Designing a minibinder against Bacillus subtilis YoaO

The site on YoaO, an uncharacterized protein from Bacillus subtilis, posed a problem of mixed chemistry. Its strands and loops carried many aspartates and glutamates, which are costly to pull out of water, right beside tyrosines, methionines and prolines that offered nonpolar surface. An 81-residue, three-helix minibinder had to accommodate both.

Target sequence: KYEGSGKSGLWMSNLEKSDKTSIGPNYFLNLYWQGSKKEEKWTVVERITLYVDGEKYQDDNVDEYDLSEYTGDEMPGGGRMEDHISTFDYMPEDEVIGHDVLVKVEWRTGQKKQTEAIKLHKKPWYKK

Starting binder: SEDEEKLEGLLEDLKSAIANARKRLTSKNIRNLSLSFKKLARRLHKFMKKFGGEESAQRLIDESMRVIFEGHELLEELRNN

Backbone model:
Amino acid sequence: KYEGSGKSGLWMSNLEKSDKTSIGPNYFLNLYWQGSKKEEKWTVVERITLYVDGEKYQDDNVDEYDLSEYTGDEMPGGGRMEDHISTFDYMPEDEVIGHDVLVKVEWRTGQKKQTEAIKLHKKPWYKK
Amino acid sequence: SEDEEKLEGLLEDLKSAIANARKRLTSKNIRNLSLSFKKLARRLHKFMKKFGGEESAQRLIDESMRVIFEGHELLEELRNN
């Protein structure tokens, strides 16, 4: 399982396997704020970039995820709001699992703009 | 306006992504469809908060909603196959 935290302690991210497998095994990206609840409501994620083996693989660069407001799917039905960011659906297993995966997050809290890279690590096969 | 130009660009991106996915159902086309769908949906949400109720914005909002619905149905079809 691929997961990681940023050095700042403000972000955690993982790759999650999709239950929808009509196109074969595939994964999507989750990104979780780990900072204070107070700062969360002033935090906006401006860009998420995924790199696989050092190459840009996907780039969510147009809109902002305002953590004070859930902006999940706007489709009819009004579903439940997510408490984290999910993006980059439908990534084939063989393109991401077994590779070096890095997530770059660009965000601002209030007026402070920040950037961080999160390495996603496969959990060691041997673990104490 | 800049807001309208951003939304129109994302709208055209989703239209293209839908067309590509309908022609060939490759993993690349599916990923692009999903990402383009989310980008337009997020931007439309912000656009409607800012310009909802303005008569001049309504045509673009309606067209964006129509294309979002089409993209959603295509993605749901992929999920349920």
């Amino acid at each position: 399982k691929y997961e990681g935290s940023g050095k700042s302690g403000l972000w955690m991210s993982n790759l999650e396997k999709s239950d929808k497998t009509s196109i074969g095994p595939n994964y999507f990206l989750n990104l979780y704020w780990q900072g204070s609840k107070k700062e969360e409501k002033w935090t906006v994620v401006e860009r998420i970039t995924l790199y696989v083996d050092g190459e840009k693989y996907q780039d969510d660069n147009v809109d902002e995820y305002d953590l004070s407001e859930y902006t999940g799917d706007e489709m009819p039905g009004g579903g439940r709001m997510e408490d984290h960011i999910s993006t980059f659906d439908y990534m084939p297993e063989d393109e991401v699992i077994g590779h070096d995966v890095l997530v770059k997050v660009e965000w601002r809290t209030g007026q402070k703009k920040q950037t961080e890279a999160i390495k996603l690590h496969k959990k060691p096969w041997y673990k104490k | 306006s800049e807001d309208e130009e951003k939304l129109e660009g994302l709208l055209e991106d989703l239209k293209s992504a839908i067309a590509n996915a309908r022609k060939r159902l490759t993993s690349k086309n599916i990923r692009n469809l999903s990402l383009s769908f989310k980008k337009l949906a997020r931007r439309l949400h912000k656009f409607m908060k800012k310009f909802g109720g303005e008569e001049s914005a309504q045509r673009l909002i309606d067209e964006s909603m129509r294309v979002i619905f089409e993209g959603h149905e295509l993605l749901e079809e992929l999920r349920n196959n």

Every structure and outcome here was computed, with a prediction standing in for an assay. Each mutant of the binder was compared with the parent sequence, meaning the best design so far, and its swaps were carried forward only if it did better.

Versus the parent sequence, a mutant with lysine 46 to asparagine, lysine 49 to tryptophan and asparagine 81 to glutamate was predicted to bind equally well. Helix 2 gave up salt bridges to target Asp63 and Glu69, while its new Asn46 hydrogen-bonded to that glutamate. The other new residues found no lasting partner, so those bridges appeared dispensable.

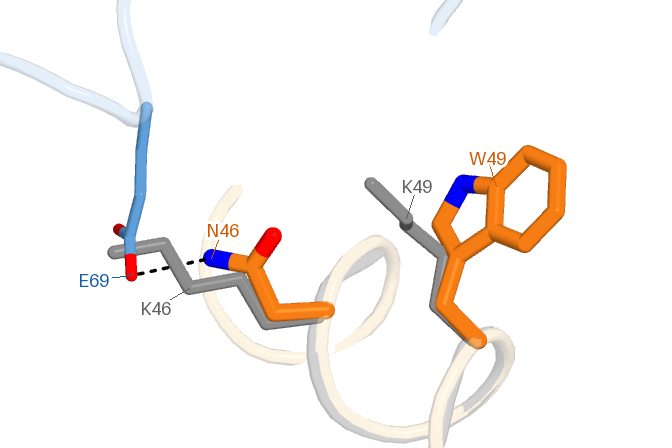
Lysine 46 to asparagine and lysine 49 to tryptophan near target Glu69, with the old binder overlaid on the new pose, old side chains gray, new ones orange and target residues blue. Each close-up shows one of several predicted models, with close polar atoms joined by dashes; a bond that most other predictions lack is treated as absent in the text.

Swapping histidine 72 to threonine and leucine 75 to arginine within helix 3 disfavored predicted binding. The old residues had rested on target Met75 and Tyr90, respectively. The mutant could not be placed reliably, so lost nonpolar packing was only a possible cause.

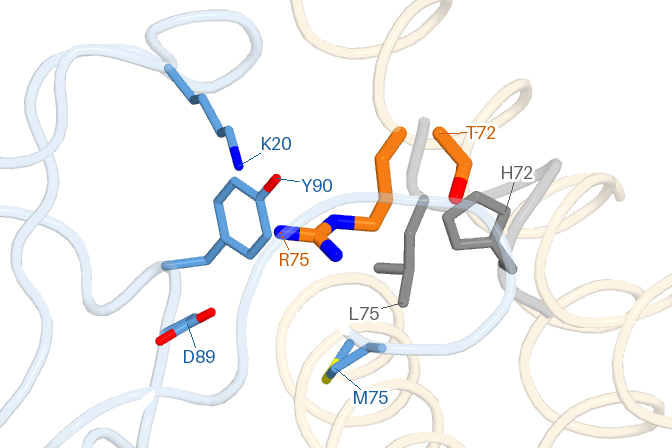
Leucine 75 to arginine and histidine 72 to threonine, with target Met75 and Tyr90.

Once phenylalanine 37 to leucine and isoleucine 68 to valine were introduced, modelled binding became neither tighter nor weaker. Both smaller side chains let go of target Met75, but binder Arg42 moved against it, perhaps compensating.

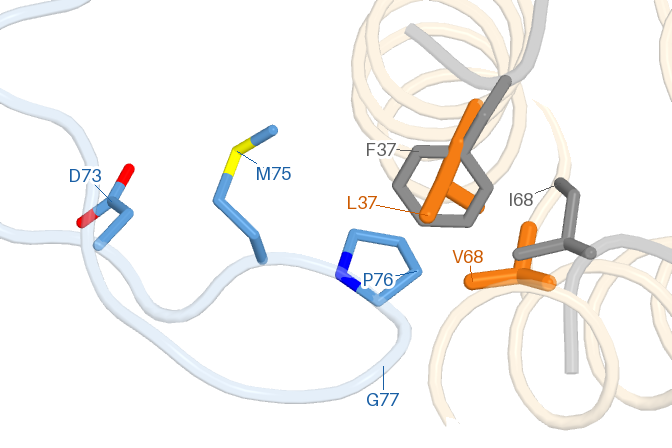
Isoleucine 68 to valine and phenylalanine 37 to leucine, with target Met75 and Pro76.

In terms of predicted binding, phenylalanine 37 to valine, arginine 42 to asparagine and histidine 72 to leucine were together neither a gain nor a loss. Binder position 42 lost its salt bridge to target Asp60 and hydrogen bond to target Tyr65. The binder shifted, and new contacts from its Leu72 and Lys6 to target Pro76 and Asp63 may have offset this.

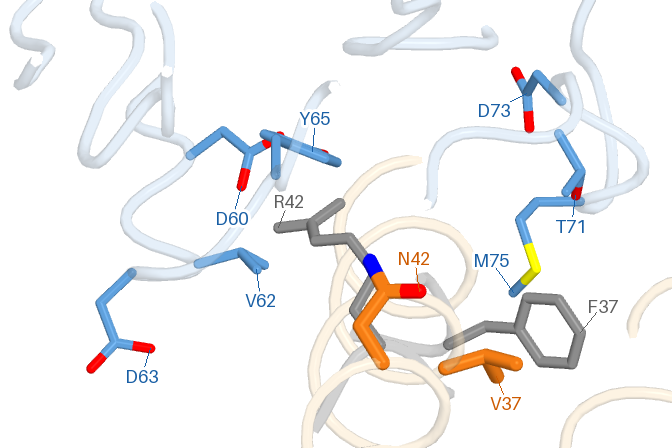
Arginine 42 to asparagine and phenylalanine 37 to valine, with target Asp60, Tyr65 and Met75.

Compared with the parent sequence, a mutant carrying arginine 31 to glutamine and leucine 35 to arginine was expected to bind about as well. In a shifted pose, binder Gln31 traded a salt bridge with target Glu95 for hydrogen bonds to target Gln58 and the Asp89 backbone. Binder Arg35 paired its charge with target Asp60, which leucine had only leaned on.

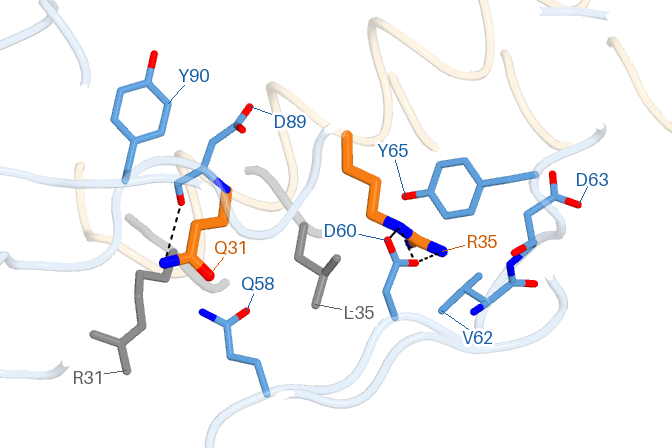
Arginine 31 to glutamine and leucine 35 to arginine, with target Gln58, Asp60 and Asp89.

Leucine 10 to phenylalanine, leucine 35 to valine and lysine 38 to histidine slightly disfavored computed binding. On helix 1, position 10 moved from target Val62 to Asp63, while on helix 2 the valine only grazed target Asp60 and Phe88. Histidine, shorter and mostly neutral, lost lysine's bonds to target Asp89 and the Ser86 backbone, plausibly part of the cost.

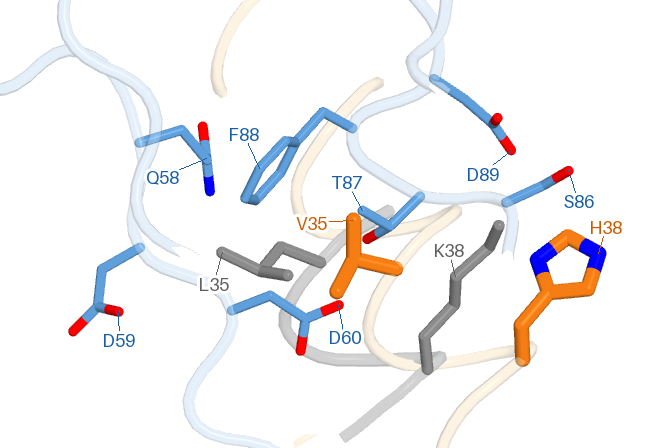
Leucine 35 to valine and lysine 38 to histidine, with target Asp60, Ser86, Phe88 and Asp89.

Once arginine 79 to aspartate was introduced, the design became a tighter predicted binder. Near the end of helix 3, arginine had lain against target Lys20, putting two positive charges together. Aspartate formed a salt bridge there and hydrogen-bonded to target Tyr90, while its backbone bonded to target Ser22. Matching the charge probably explained the gain, and this mutant became the parent sequence.

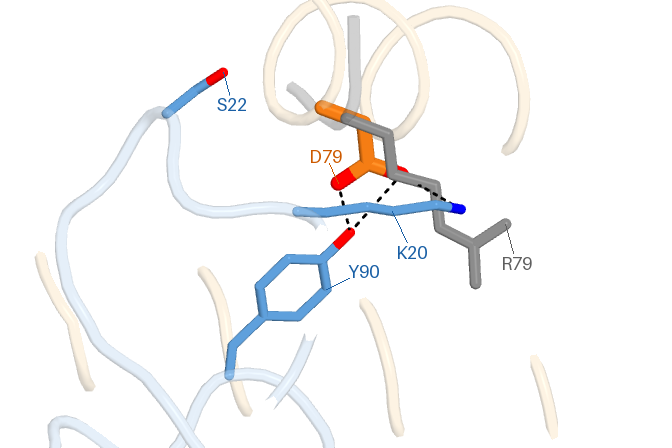
Arginine 79 to aspartate, with target Lys20, Ser22 and Tyr90.

For modelled binding, leucine 35 to histidine with leucine 75 to tyrosine was a large step backward. The first leucine had touched target Gln58, Asp60 and Phe88, and the second target Tyr90. More polar rings may have fitted poorly, but no dependable arrangement emerged to show how.

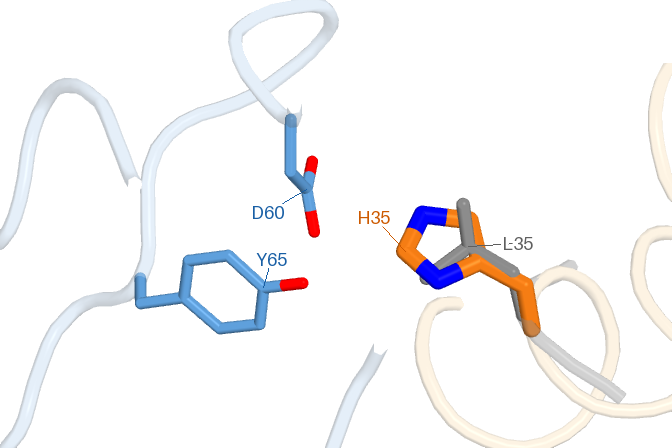
Leucine 35 to histidine, with target Asp60 and Tyr65 and the old binder overlaid on the new pose.

Against the parent sequence, methionine 48 to lysine with asparagine 80 to arginine gave about equal predicted binding. The asparagine had merely brushed target Ser22, and neither the methionine nor the new side chains held a lasting contact. The added charges apparently went unused.

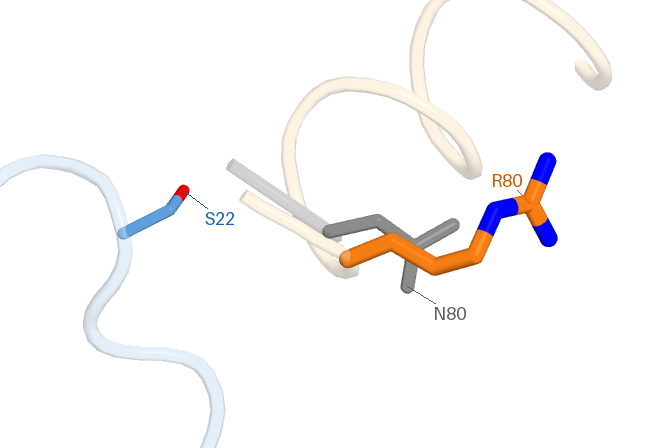
Asparagine 80 to arginine, with target Ser22.

Serine 27 to valine and histidine 45 to lysine within helix 2 disfavored computed binding. Valine gained packing against target Ile23 and Pro92. Histidine had rested on target Asp73, Met75 and Pro76, whereas lysine hydrogen-bonded along that loop, and binder Asp79 lost its bond to target Ser22. With so much gained, the contacts did not readily explain the decline.

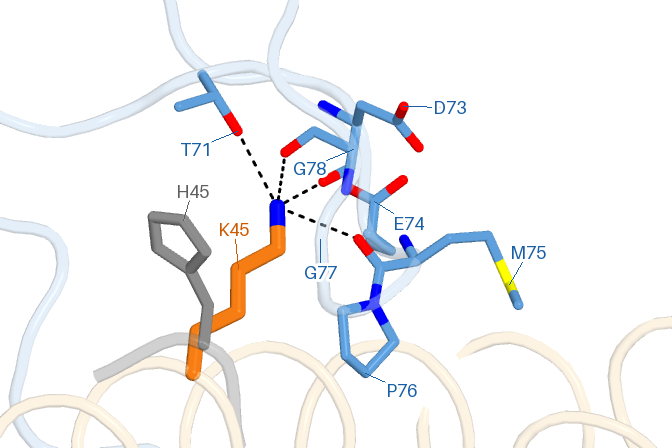
Histidine 45 to lysine, with target Thr71, Asp73, Met75, Pro76 and Gly78.

With lysine 6 to asparagine, arginine 31 to valine and leucine 78 to histidine in place, predicted binding became far weaker. The old residues had supplied salt bridges to target Asp63 and Glu95, packing around target Tyr57 and Tyr90, and a backbone bond to target Ser22. No trustworthy complex emerged, and no single swap could be blamed.

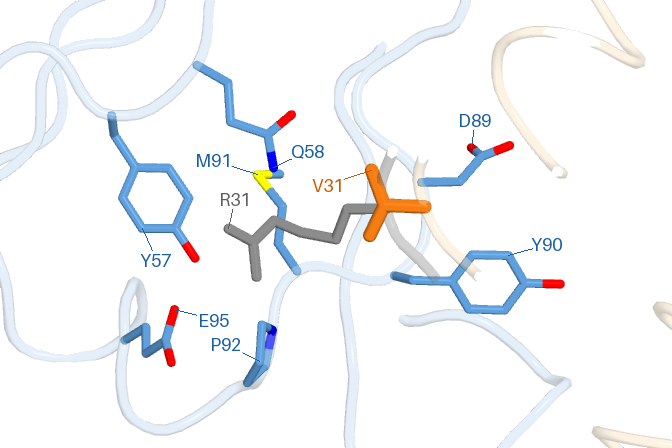
Arginine 31 to valine, with target Tyr57, Tyr90, Met91 and Glu95.

In terms of expected binding, lysine 6 to asparagine, histidine 45 to arginine and asparagine 81 to histidine were a step backward. The arginine gained a salt bridge to target Glu69, but the other two positions lost bonds to target Asp63 and Ser22. Binder Ser34 and Lys38 also shed hydrogen bonds, and these losses may have outweighed the gain.

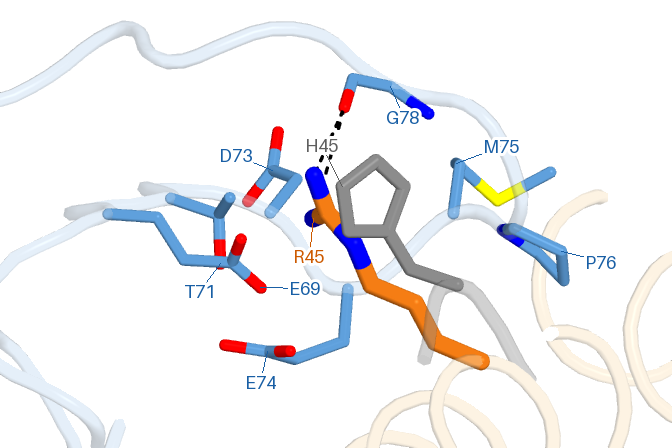
Histidine 45 to arginine, with target Glu69, Thr71 and Gly78.

Versus the parent sequence, a mutant with lysine 6 to tyrosine, leucine 75 to isoleucine and asparagine 81 to leucine was predicted to bind worse. Tyrosine replaced the salt bridge to target Asp63 with hydrogen bonds and nearby packing. The isoleucine hardly reached target Tyr90, and the new leucine lost a backbone bond to target Ser22, leaving several possible causes.

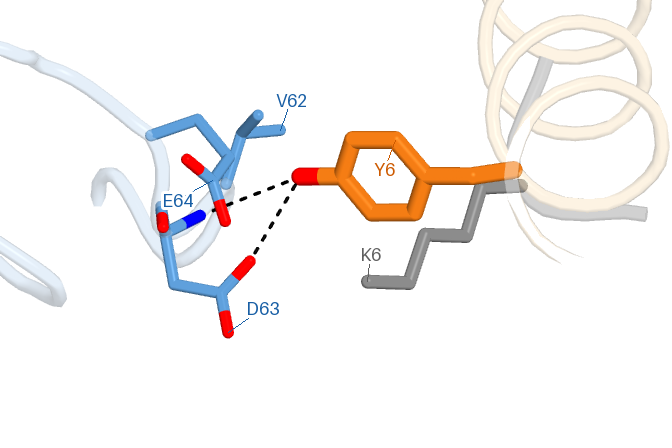
Lysine 6 to tyrosine, with target Val62, Asp63 and Glu64.

Arginine 42 to isoleucine with histidine 72 to leucine disfavored modelled binding. Isoleucine could not reproduce arginine's bonds to target Asp60 and Tyr65, the leucine found no partner, and the binder shifted. Losing those bonds had been tolerated in the earlier asparagine mutant, so the cost probably depended on the replacement and its surroundings.

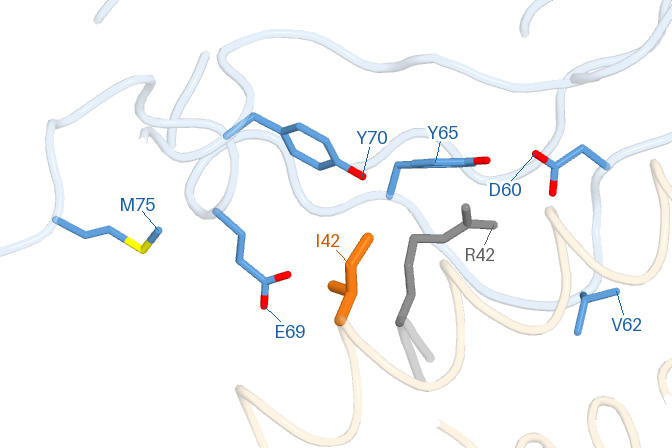
Arginine 42 to isoleucine, with target Asp60, Tyr65, Glu69 and Tyr70.

Once serine 27 to valine and arginine 31 to glutamine were introduced, predicted binding became tighter. Valine settled on target Pro92, a nonpolar ring that serine had only skimmed. Glutamine gave up the salt bridge to target Glu95, but kept a hydrogen bond to target Tyr57 and added one to the target's Tyr90 backbone. Each swap had appeared before in a mutant that brought no gain, suggesting that context mattered. Both entered the parent sequence.

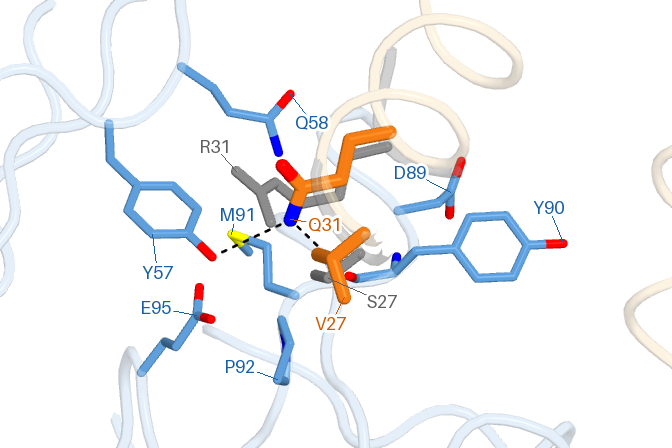
Arginine 31 to glutamine and serine 27 to valine, with target Tyr57, Gln58, Tyr90 and Pro92.

For computed binding, lysine 28 to leucine, lysine 39 to glutamine and arginine 43 to asparagine were a setback. All three old residues had made only glancing contact, and the two amides gained hydrogen bonds to target Asp60 and Asp63. Contacts did not explain the result, though removing three positive charges may have reduced attraction to this acidic surface.

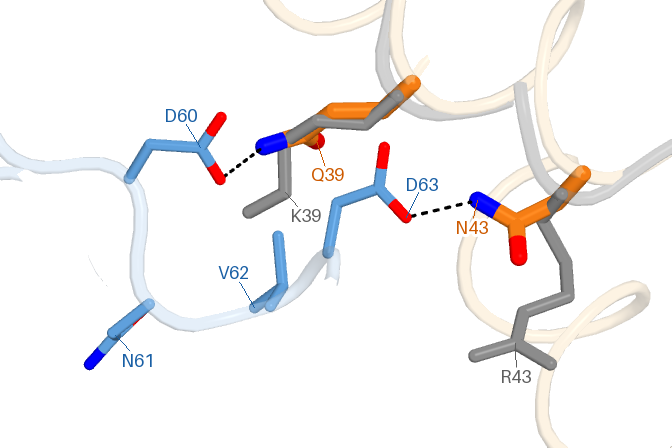
Lysine 39 to glutamine and arginine 43 to asparagine, with target Asp60, Val62 and Asp63.

Relative to the parent sequence, a mutant with isoleucine 68 to leucine, leucine 75 to isoleucine and leucine 78 to isoleucine was predicted to bind better. Binder Leu68 reached target Met75 as well as Pro76, binder Ile75 eased away from target Tyr90, and binder Ile78 kept the backbone bond to target Ser22. Only branching had changed, suggesting a better fit of shapes, and all three swaps were carried forward.

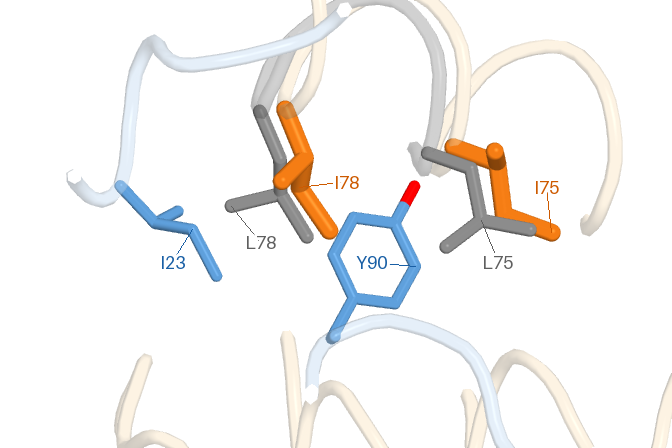
Leucine 78 to isoleucine and leucine 75 to isoleucine, with target Ile23 and Tyr90.

Leucine 68 to alanine and phenylalanine 69 to lysine within helix 3 had a neutral influence on predicted binding. Alanine kept target Met75 but lost target Pro76, and lysine scarcely met the methionine that phenylalanine had covered. Binder Ala41 picked up the proline, possibly making up the difference.

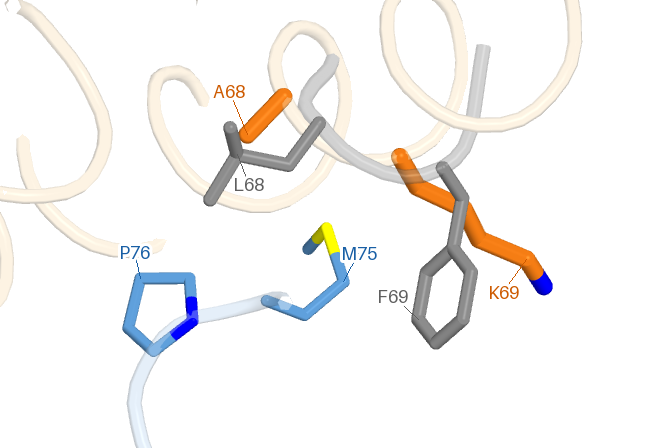
Leucine 68 to alanine and phenylalanine 69 to lysine, with target Met75 and Pro76.

The best design overall carried Val27, Gln31, Leu68, Ile75, Ile78 and Asp79. It was predicted to bind far better than the start, with a confidently modelled interface.

Final binder: SEDEEKLEGLLEDLKSAIANARKRLTVKNIQNLSLSFKKLARRLHKFMKKFGGEESAQRLIDESMRVLFEGHELIEEIDNN

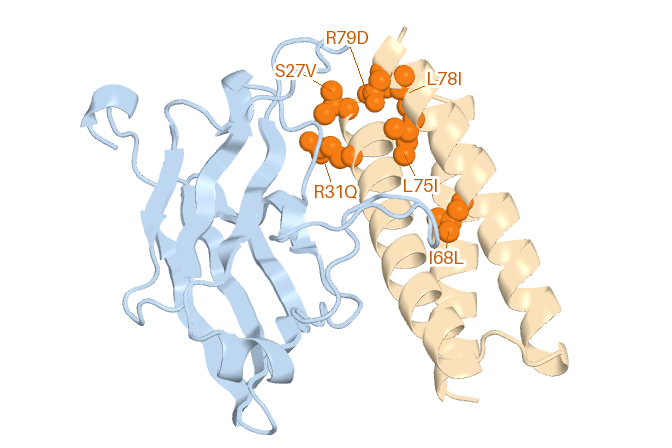
The whole final complex, with the target pale blue, the binder pale orange and side chains that differ from the start as orange spheres.

The predictions favored a binder whose helix 2 presented positive side chains to the target's acids: Lys38 to target Asp73 and Asp89, Arg42 to target Asp60, and Arg43, Lys46 and Lys49 to target Asp63, Glu64 and Glu69, though the last two lysines were replaceable. Earlier in that helix, they favored small, nonpolar Val27 on target Pro92 together with neutral, hydrogen-bonding Gln31, which joined binder Ile30 and Ser34 around target Tyr90.

On helix 3, the clearest preference was for an acid at position 79 facing target Lys20, the only swap tested alone. Aliphatic residues at binder positions 68, 75 and 78 were favored as a set, while the nonpolar cover over target Met75 and Pro76 tolerated some trimming. The combinations to avoid, according to the predictions, were those that stripped several positive charges from the binder's 28, 39 and 43 group, replaced its His45 with a long basic residue, or put arginine or tyrosine at its position 75, valine at 31 or isoleucine at 42.